# Mutating a minibinder against a bacterial cyclic nucleotide-binding domain-containing protein

Target: MDLSLLKHLPAVAFAPGQVVITEGQPLAGLYFLESGEVEVLKEGELIAEVYEPGAVFGDMAFLLGTTPTATVKALTETVFRHVSDPAVFFATTPGVALHTATILARRLDSLNRYLVDIKHQFRDRSDHLGMIDEMLDALMHKHPRNIPRRPQDD

Starting binder: RRPRRPRKYRLPPEEQFFMDMRLRFLLASLQEIYDEARDTAPEAELLRIARVVEKLLDASEDYGMPDRFLDRVEDLLDAALAAARRQRRRAQ

The predicted pose of the binder on its target:
Amino acid sequence: MDLSLLKHLPAVAFAPGQVVITEGQPLAGLYFLESGEVEVLKEGELIAEVYEPGAVFGDMAFLLGTTPTATVKALTETVFRHVSDPAVFFATTPGVALHTATILARRLDSLNRYLVDIKHQFRDRSDHLGMIDEMLDALMHKHPRNIPRRPQDD
Amino acid sequence: RRPRRPRKYRLPPEEQFFMDMRLRFLLASLQEIYDEARDTAPEAELLRIARVVEKLLDASEDYGMPDRFLDRVEDLLDAALAAARRQRRRAQ
Repeated sequence: MDLSLLKHLPAVAFAPGQVVITEGQPLAGLYFLESGEVEVLKEGELIAEVYEPGAVFGDMAFLLGTTPTATVKALTETVFRHVSDPAVFFATTPGVALHTATILARRLDSLNRYLVDIKHQFRDRSDHLGMIDEMLDALMHKHPRNIPRRPQDD
Repeated sequence: RRPRRPRKYRLPPEEQFFMDMRLRFLLASLQEIYDEARDTAPEAELLRIARVVEKLLDASEDYGMPDRFLDRVEDLLDAALAAARRQRRRAQ
């Protein structure tokens, strides 16, 4: 889904340190990152910082019918496009279901690659530093340069 | 601090999210390796650690990691180099 299609949604801003989504608390809708940086915390542990426009939050909790499984907190001044009623949004916005499914498929594929990294790190090997060195070489020398893609082609 | 290099790769947001997690996991692993080696390893091993940390910095710049993370990687690099210098002096 093209981010320009989200410009009709209300913009909401958060100051540094403000919590956008609280793990285990009721979800206030979907949040699409427009600008700024956030951190994602699970059980108090920082698991990632997210800074790319178009990142979506709250989609998993909505789709699964659960409370959020991670806390999202603003690191900088952060602006989101907010969807207060995700059920209506999914029912009335053409292509949003396919776009969301594409995002979820990409997350699953990326998670599988991350699990391979974890498996390599926990192999009983005498040279963990050498394994890290090889992994970094692969990331720097063999990763093709990515060209930005239009969202409808994802 | 060395000058920041421009990013070389722009990944879709979902891929960038997991690349961010991968690079953070590698920093945590290198921090543990350094912590275990810092007082007992010879200069050569500490310099080897520093070279791999420098590769992490290069990769992290190439993939556009935030300055806050790059600062943490540089802190570890500086620590490993300082530890290497201490072990060089003790061997003299």

Every structure and every change in binding described here comes from computation, and none from measurement.

## 1. F25S

F25S, in the binder's first helix, is predicted to bind better than the starting design. The phenylalanine lies against target Y114, I118, Q121 and F122, whereas serine only grazes Q121. Elsewhere, binder P12 gains contact with target R106, and binder D20 with target E49. Removing the ring may let the helix settle more comfortably. This candidate becomes the parent.

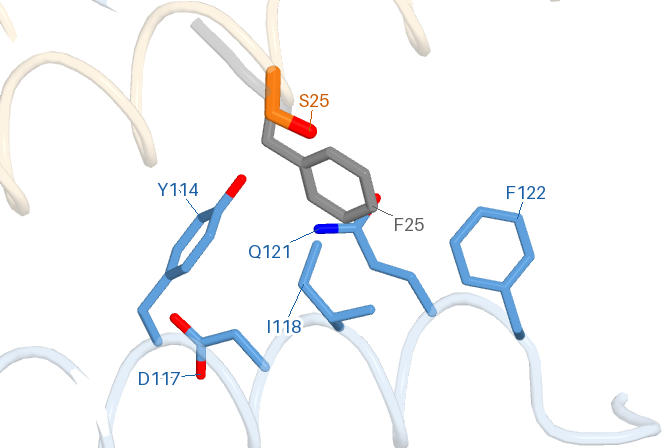
F25S near target Y114, I118, Q121 and F122, with the old side chain in gray, the new one in orange and target residues in blue. These views use one predicted model apiece and draw its polar contacts as dashes; the description keeps to bonds found in a majority of the models.

## 2. E45I

With E45I in the second helix, the binder is predicted to bind much worse. The glutamate only brushes target L129, and isoleucine finds no lasting partner. Binder L26 gains target M135, while binder D20 loses its packing against target E49. These small changes do not explain so large a drop. The parent is kept.

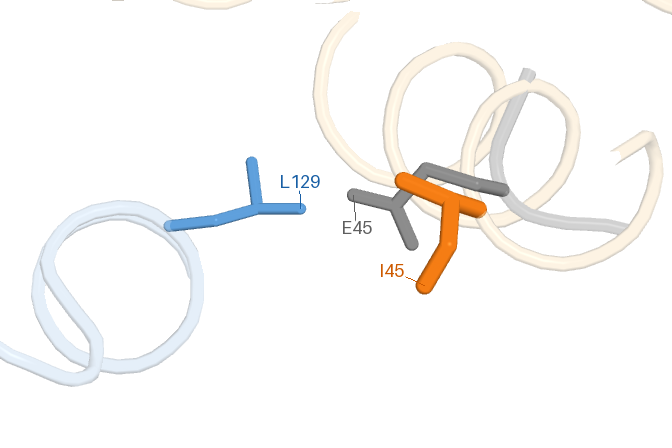
E45I beside target L129.

## 3. L11K

Predicted binding is far worse for L11K, in the loop before the first helix. Leucine rests against target N146, while lysine makes only a glancing contact with target E52. Binder R7 loses its salt bridge to E52, and binder D20 its hydrogen bond to target Y51. The extra positive charge may unsettle an already basic loop. The mutation is dropped.

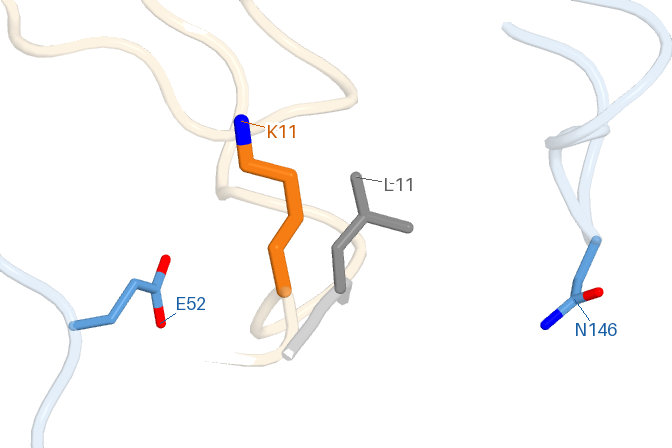
L11K with target E52 and N146.

## 4. S29D

The first-helix mutation S29D is predicted to bind worse. Serine hydrogen-bonds to target Q121. Aspartate keeps that bond and also packs against and hydrogen-bonds to target H128, although binder D20 loses packing with target E49. The cost of stripping water from a carboxylate may outweigh the added contacts. Serine stays.

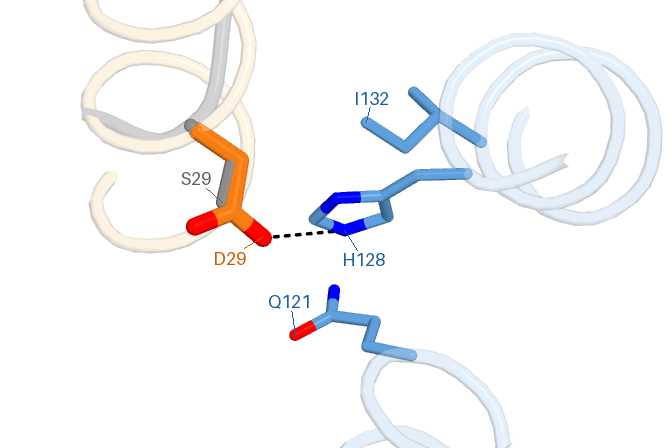
S29D among target Q121, H128 and I132.

## 5. K55W

K55W, in the second helix, is predicted to bind far worse. Lysine lays its chain along target D133 and L136 and forms salt bridges with D133 and D137. The tryptophan candidate cannot be placed reliably, so its contacts are unknown. A bulky, neutral ring is probably a poor match for this acidic patch. The parent stands.

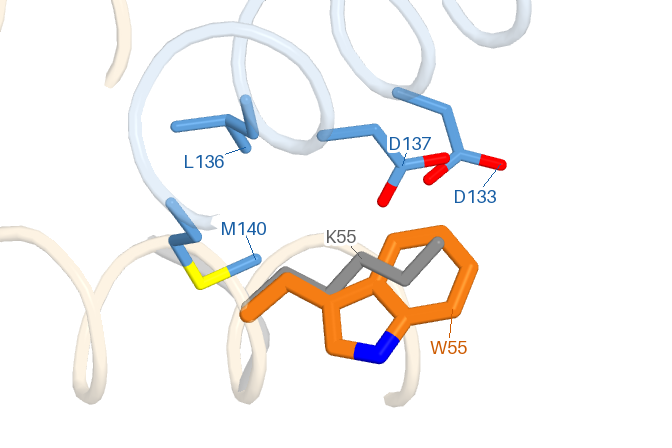
K55W laid onto the parent's pose, with target D133, L136, D137 and M140.

## 6. M19T

The candidate carrying M19T in the first helix is predicted to bind much worse and is set aside. Methionine reaches target L139, but the shorter threonine makes no consistent contact. Binder R10 and P13 also lose their interactions with target E52, and binder E14 its packing against target R106. A long, flexible hydrophobic side chain seems to help seat this end of the helix.

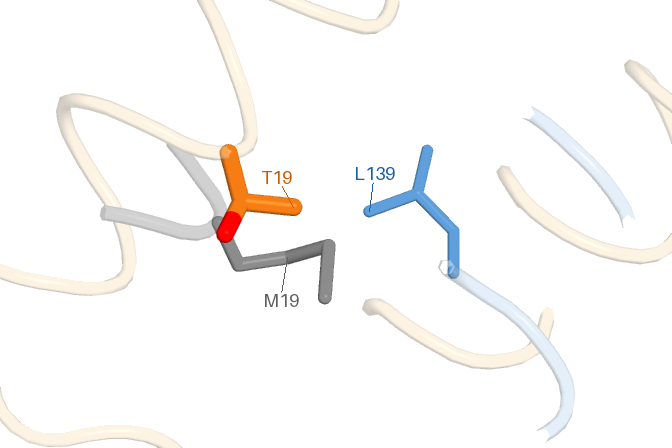
M19T opposite target L139.

## 7. L23V

L23V, one turn further along, is predicted to bind better. Leucine only skims target L139, and valine has no persistent contact with the target. The contacts do not account for the gain. This candidate, which also carries F25S, is the new parent.

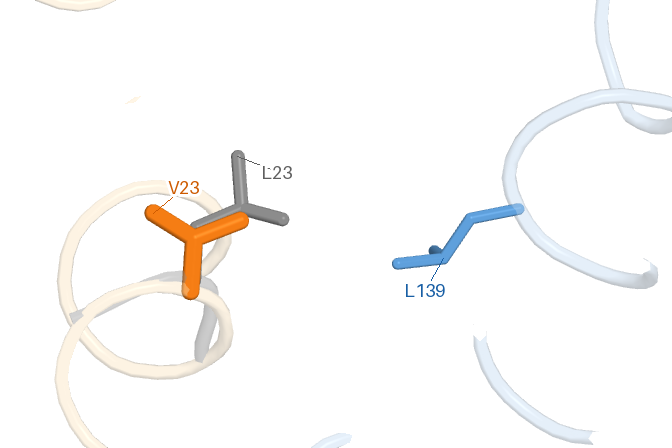
L23V near target L139.

## 8. R22H

Binding is predicted to be far worse with R22H in the first helix. Arginine lies against target Y114 and L139 and forms a salt bridge with D117. Histidine, shorter and mostly neutral, keeps only L139. Binder R10, P12 and P13 also lose contacts with target E52 or R106. The site appears to need arginine's reach and charge, and R22 is retained.

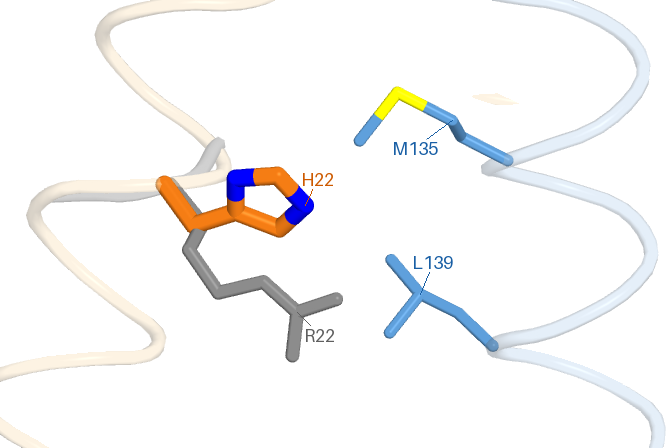
R22H with target M135 and L139, the old binder laid onto the new pose.

## 9. Y9F

Y9F, in the N-terminal loop, is predicted to bind much worse. Tyrosine contacts target H143 and P144 and hydrogen-bonds to the H143 backbone. Phenylalanine, which lacks the hydroxyl, holds only P144, and binder E15 loses its salt bridge to target R106. In this parent, the hydrogen bond may help position the loop. The candidate is not taken forward.

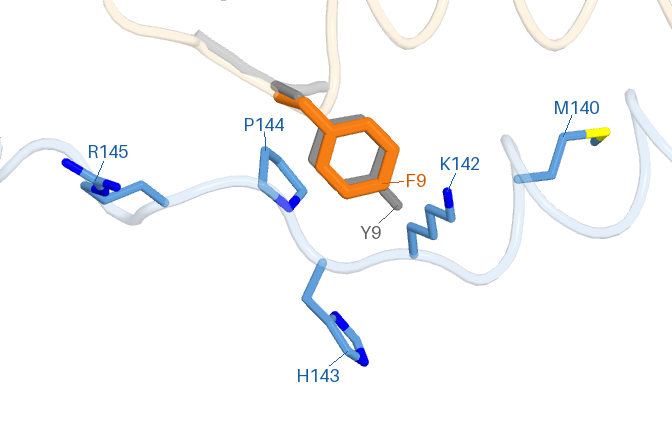
Y9F beside target M140, H143 and P144.

## 10. R48F

For R48F in the second helix, the prediction is far worse binding. Arginine sits against target L129, but the phenylalanine candidate yields no dependable complex to compare. A flexible, charged side chain may suit the acidic surroundings of L129, which include target D127 and D133, better than a rigid ring does. The parent is unchanged.

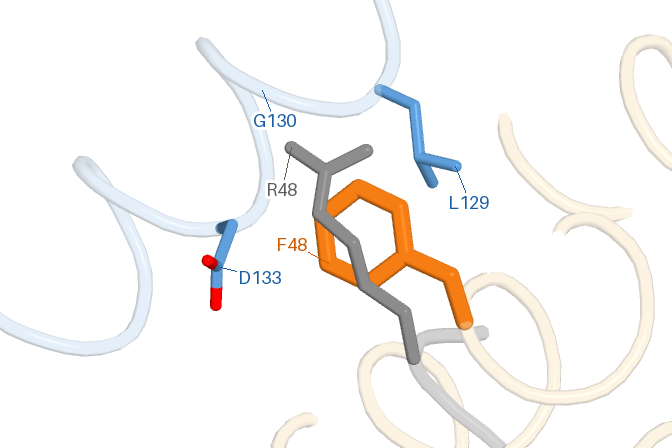
R48F near target L129, G130 and D133.

## 11. I33L

The first-helix mutation I33L is predicted to bind much worse. Both side chains contact target H128 and L129. Elsewhere, binder R68 gains target L75 and binder D20 loses packing with target E49. The contacts leave the size of the loss unexplained, though the different branching may matter. Isoleucine stays.

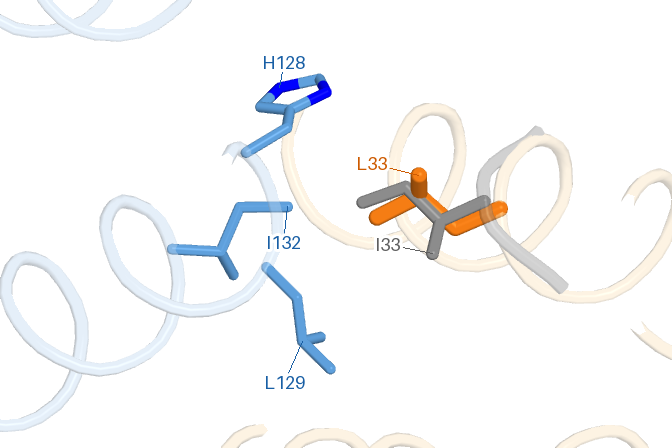
I33L against target H128, L129 and I132.

## 12. R5A, K8Q and Q16K

Together, R5A and K8Q in the N-terminal loop and Q16K in the first helix are predicted to bind far worse. In the parent, R5 has no regular partner and K8 just grazes target R145, while Q16 nestles against target Y51 and E52 and hydrogen-bonds to Y51. The candidate's placement is too uncertain to read. Q16 has the most to lose, but its effect cannot be separated from the others. None is kept.

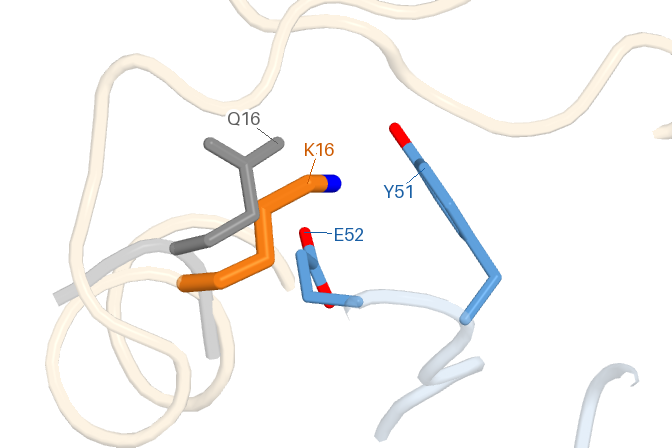
Q16K with target Y51 and E52.

## 13. R7I, E15N and F18W

Much worse binding is predicted when R7I in the loop is combined with E15N and F18W in the first helix. In the parent, R7 and E15 form salt bridges with target E52 and R106 respectively, and F18 fits against target R107, S110 and L111. No trustworthy pose emerges for the candidate. Lost charges, crowding by the larger ring, or both could be responsible. The parent remains.

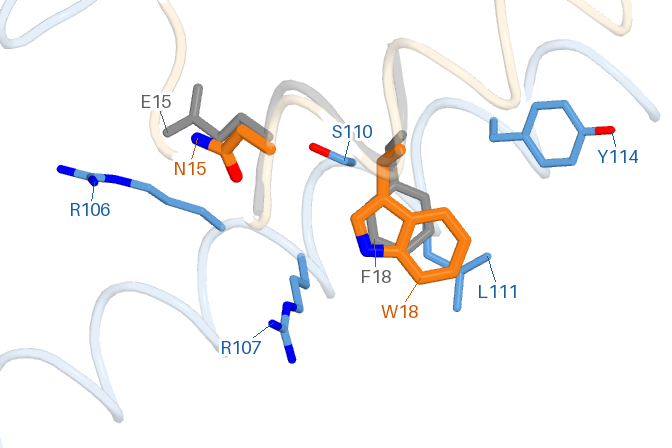
F18W and E15N near target R106, R107, S110 and L111.

## 14. E14R

E14R, near the start of the first helix, is predicted to bind far worse. Glutamate contacts target I103, R106 and R107 and forms a salt bridge with R106. Arginine makes no stable contact, and the binder shifts, probably through repulsion from the target's arginines. Binder R7 and R10 lose their salt bridges to target E52, and new contacts appear at target R125 and S126. The mutation is discarded.

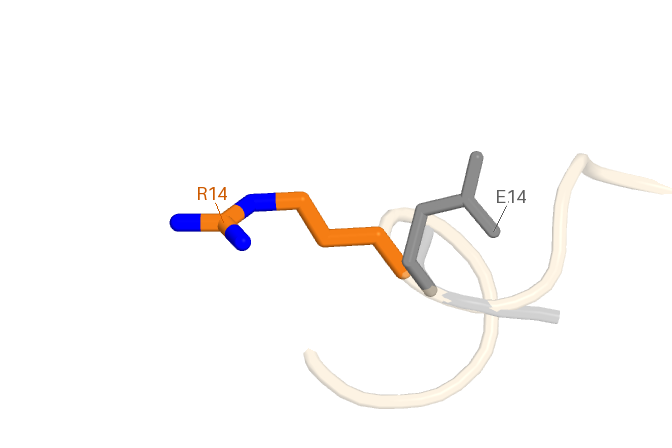
E14R with the old binder laid onto the new pose and no target residue close enough to draw.

## 15. Y9F, M65I and P66R

The candidate combining Y9F with M65I and P66R, both in the loop before the third helix, is predicted to bind better. F9 contacts target H143 but loses the hydrogen bond and P144. I65, like methionine, only brushes target Y51. R66 keeps proline's contact with Y51 and adds a salt bridge to target E37.

Y9F alone fares much worse on the same parent, so the gain appears to depend on one or both of the other mutations. The new salt bridge is a plausible contributor, but P66R is not tested alone. All three pass into the new parent.

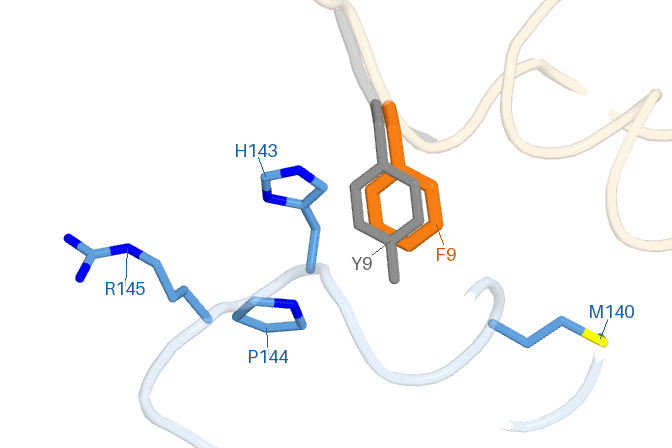
Y9F with target M140, H143, P144 and R145.

## 16. R66H

R66H is predicted to bind much worse. Histidine still contacts target E37 and Y51, but a hydrogen bond to E37 replaces the salt bridge. Binder D20 also loses its packing against target E49 and its hydrogen bond to target Y51. This suggests that arginine's charge and length matter in this parent, which is kept.

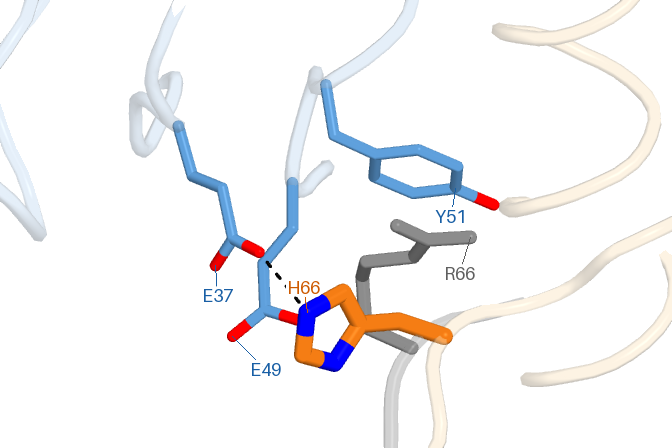
R66H among target E37, E49 and Y51.

## The resulting design

The best design is candidate 15, carrying Y9F, L23V, F25S, M65I and P66R. It is predicted to bind far better than the starting binder, and its interface is modelled with confidence.

Final binder: RRPRRPRKFRLPPEEQFFMDMRVRSLLASLQEIYDEARDTAPEAELLRIARVVEKLLDASEDYGIRDRFLDRVEDLLDAALAAARRQRRRAQ

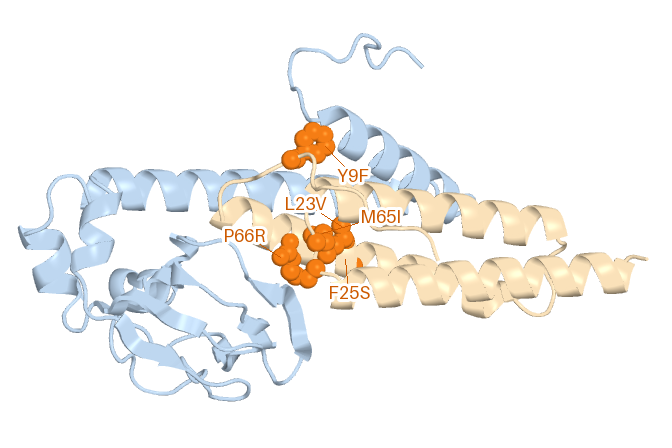
The whole final complex, with the target in pale blue, the binder in pale orange and the side chains that differ from the start as orange spheres.

## What this target wants

The predictions favor matched charges. Binder E14 and E15 meet target R106, while basic binder residues meet the target's acids: R22 with D117, K55 with D133 and D137, and R66 with E37. Single mutations support E14, R22, K55, R48 and R66. The final model also pairs binder R48 with target D127, binder R7 and R10 with target E52, and binder R24 and R68 with target E49.

Between these charges, the models favor well-fitted hydrophobic side chains. Binder M19 reaches target L139, and binder I33 meets target H128 and L129. Binder F17 covers target V40, A48 and V50, F18 meets target L111, and L26, L30 and V52 gather around target I132, although none of these is mutated alone. Smaller residues are preferred at binder positions 23 and 25, and serine over aspartate at 29.

On the binder, the predictions argue against reversing the charge at 14, putting aromatic rings at 48 or 55, and replacing R22 or R66 with histidine. They also disfavor L11K, M19T, I33L, E45I and Y9F on its own. Extra contacts need not improve predicted binding, and a residue with almost none can still matter.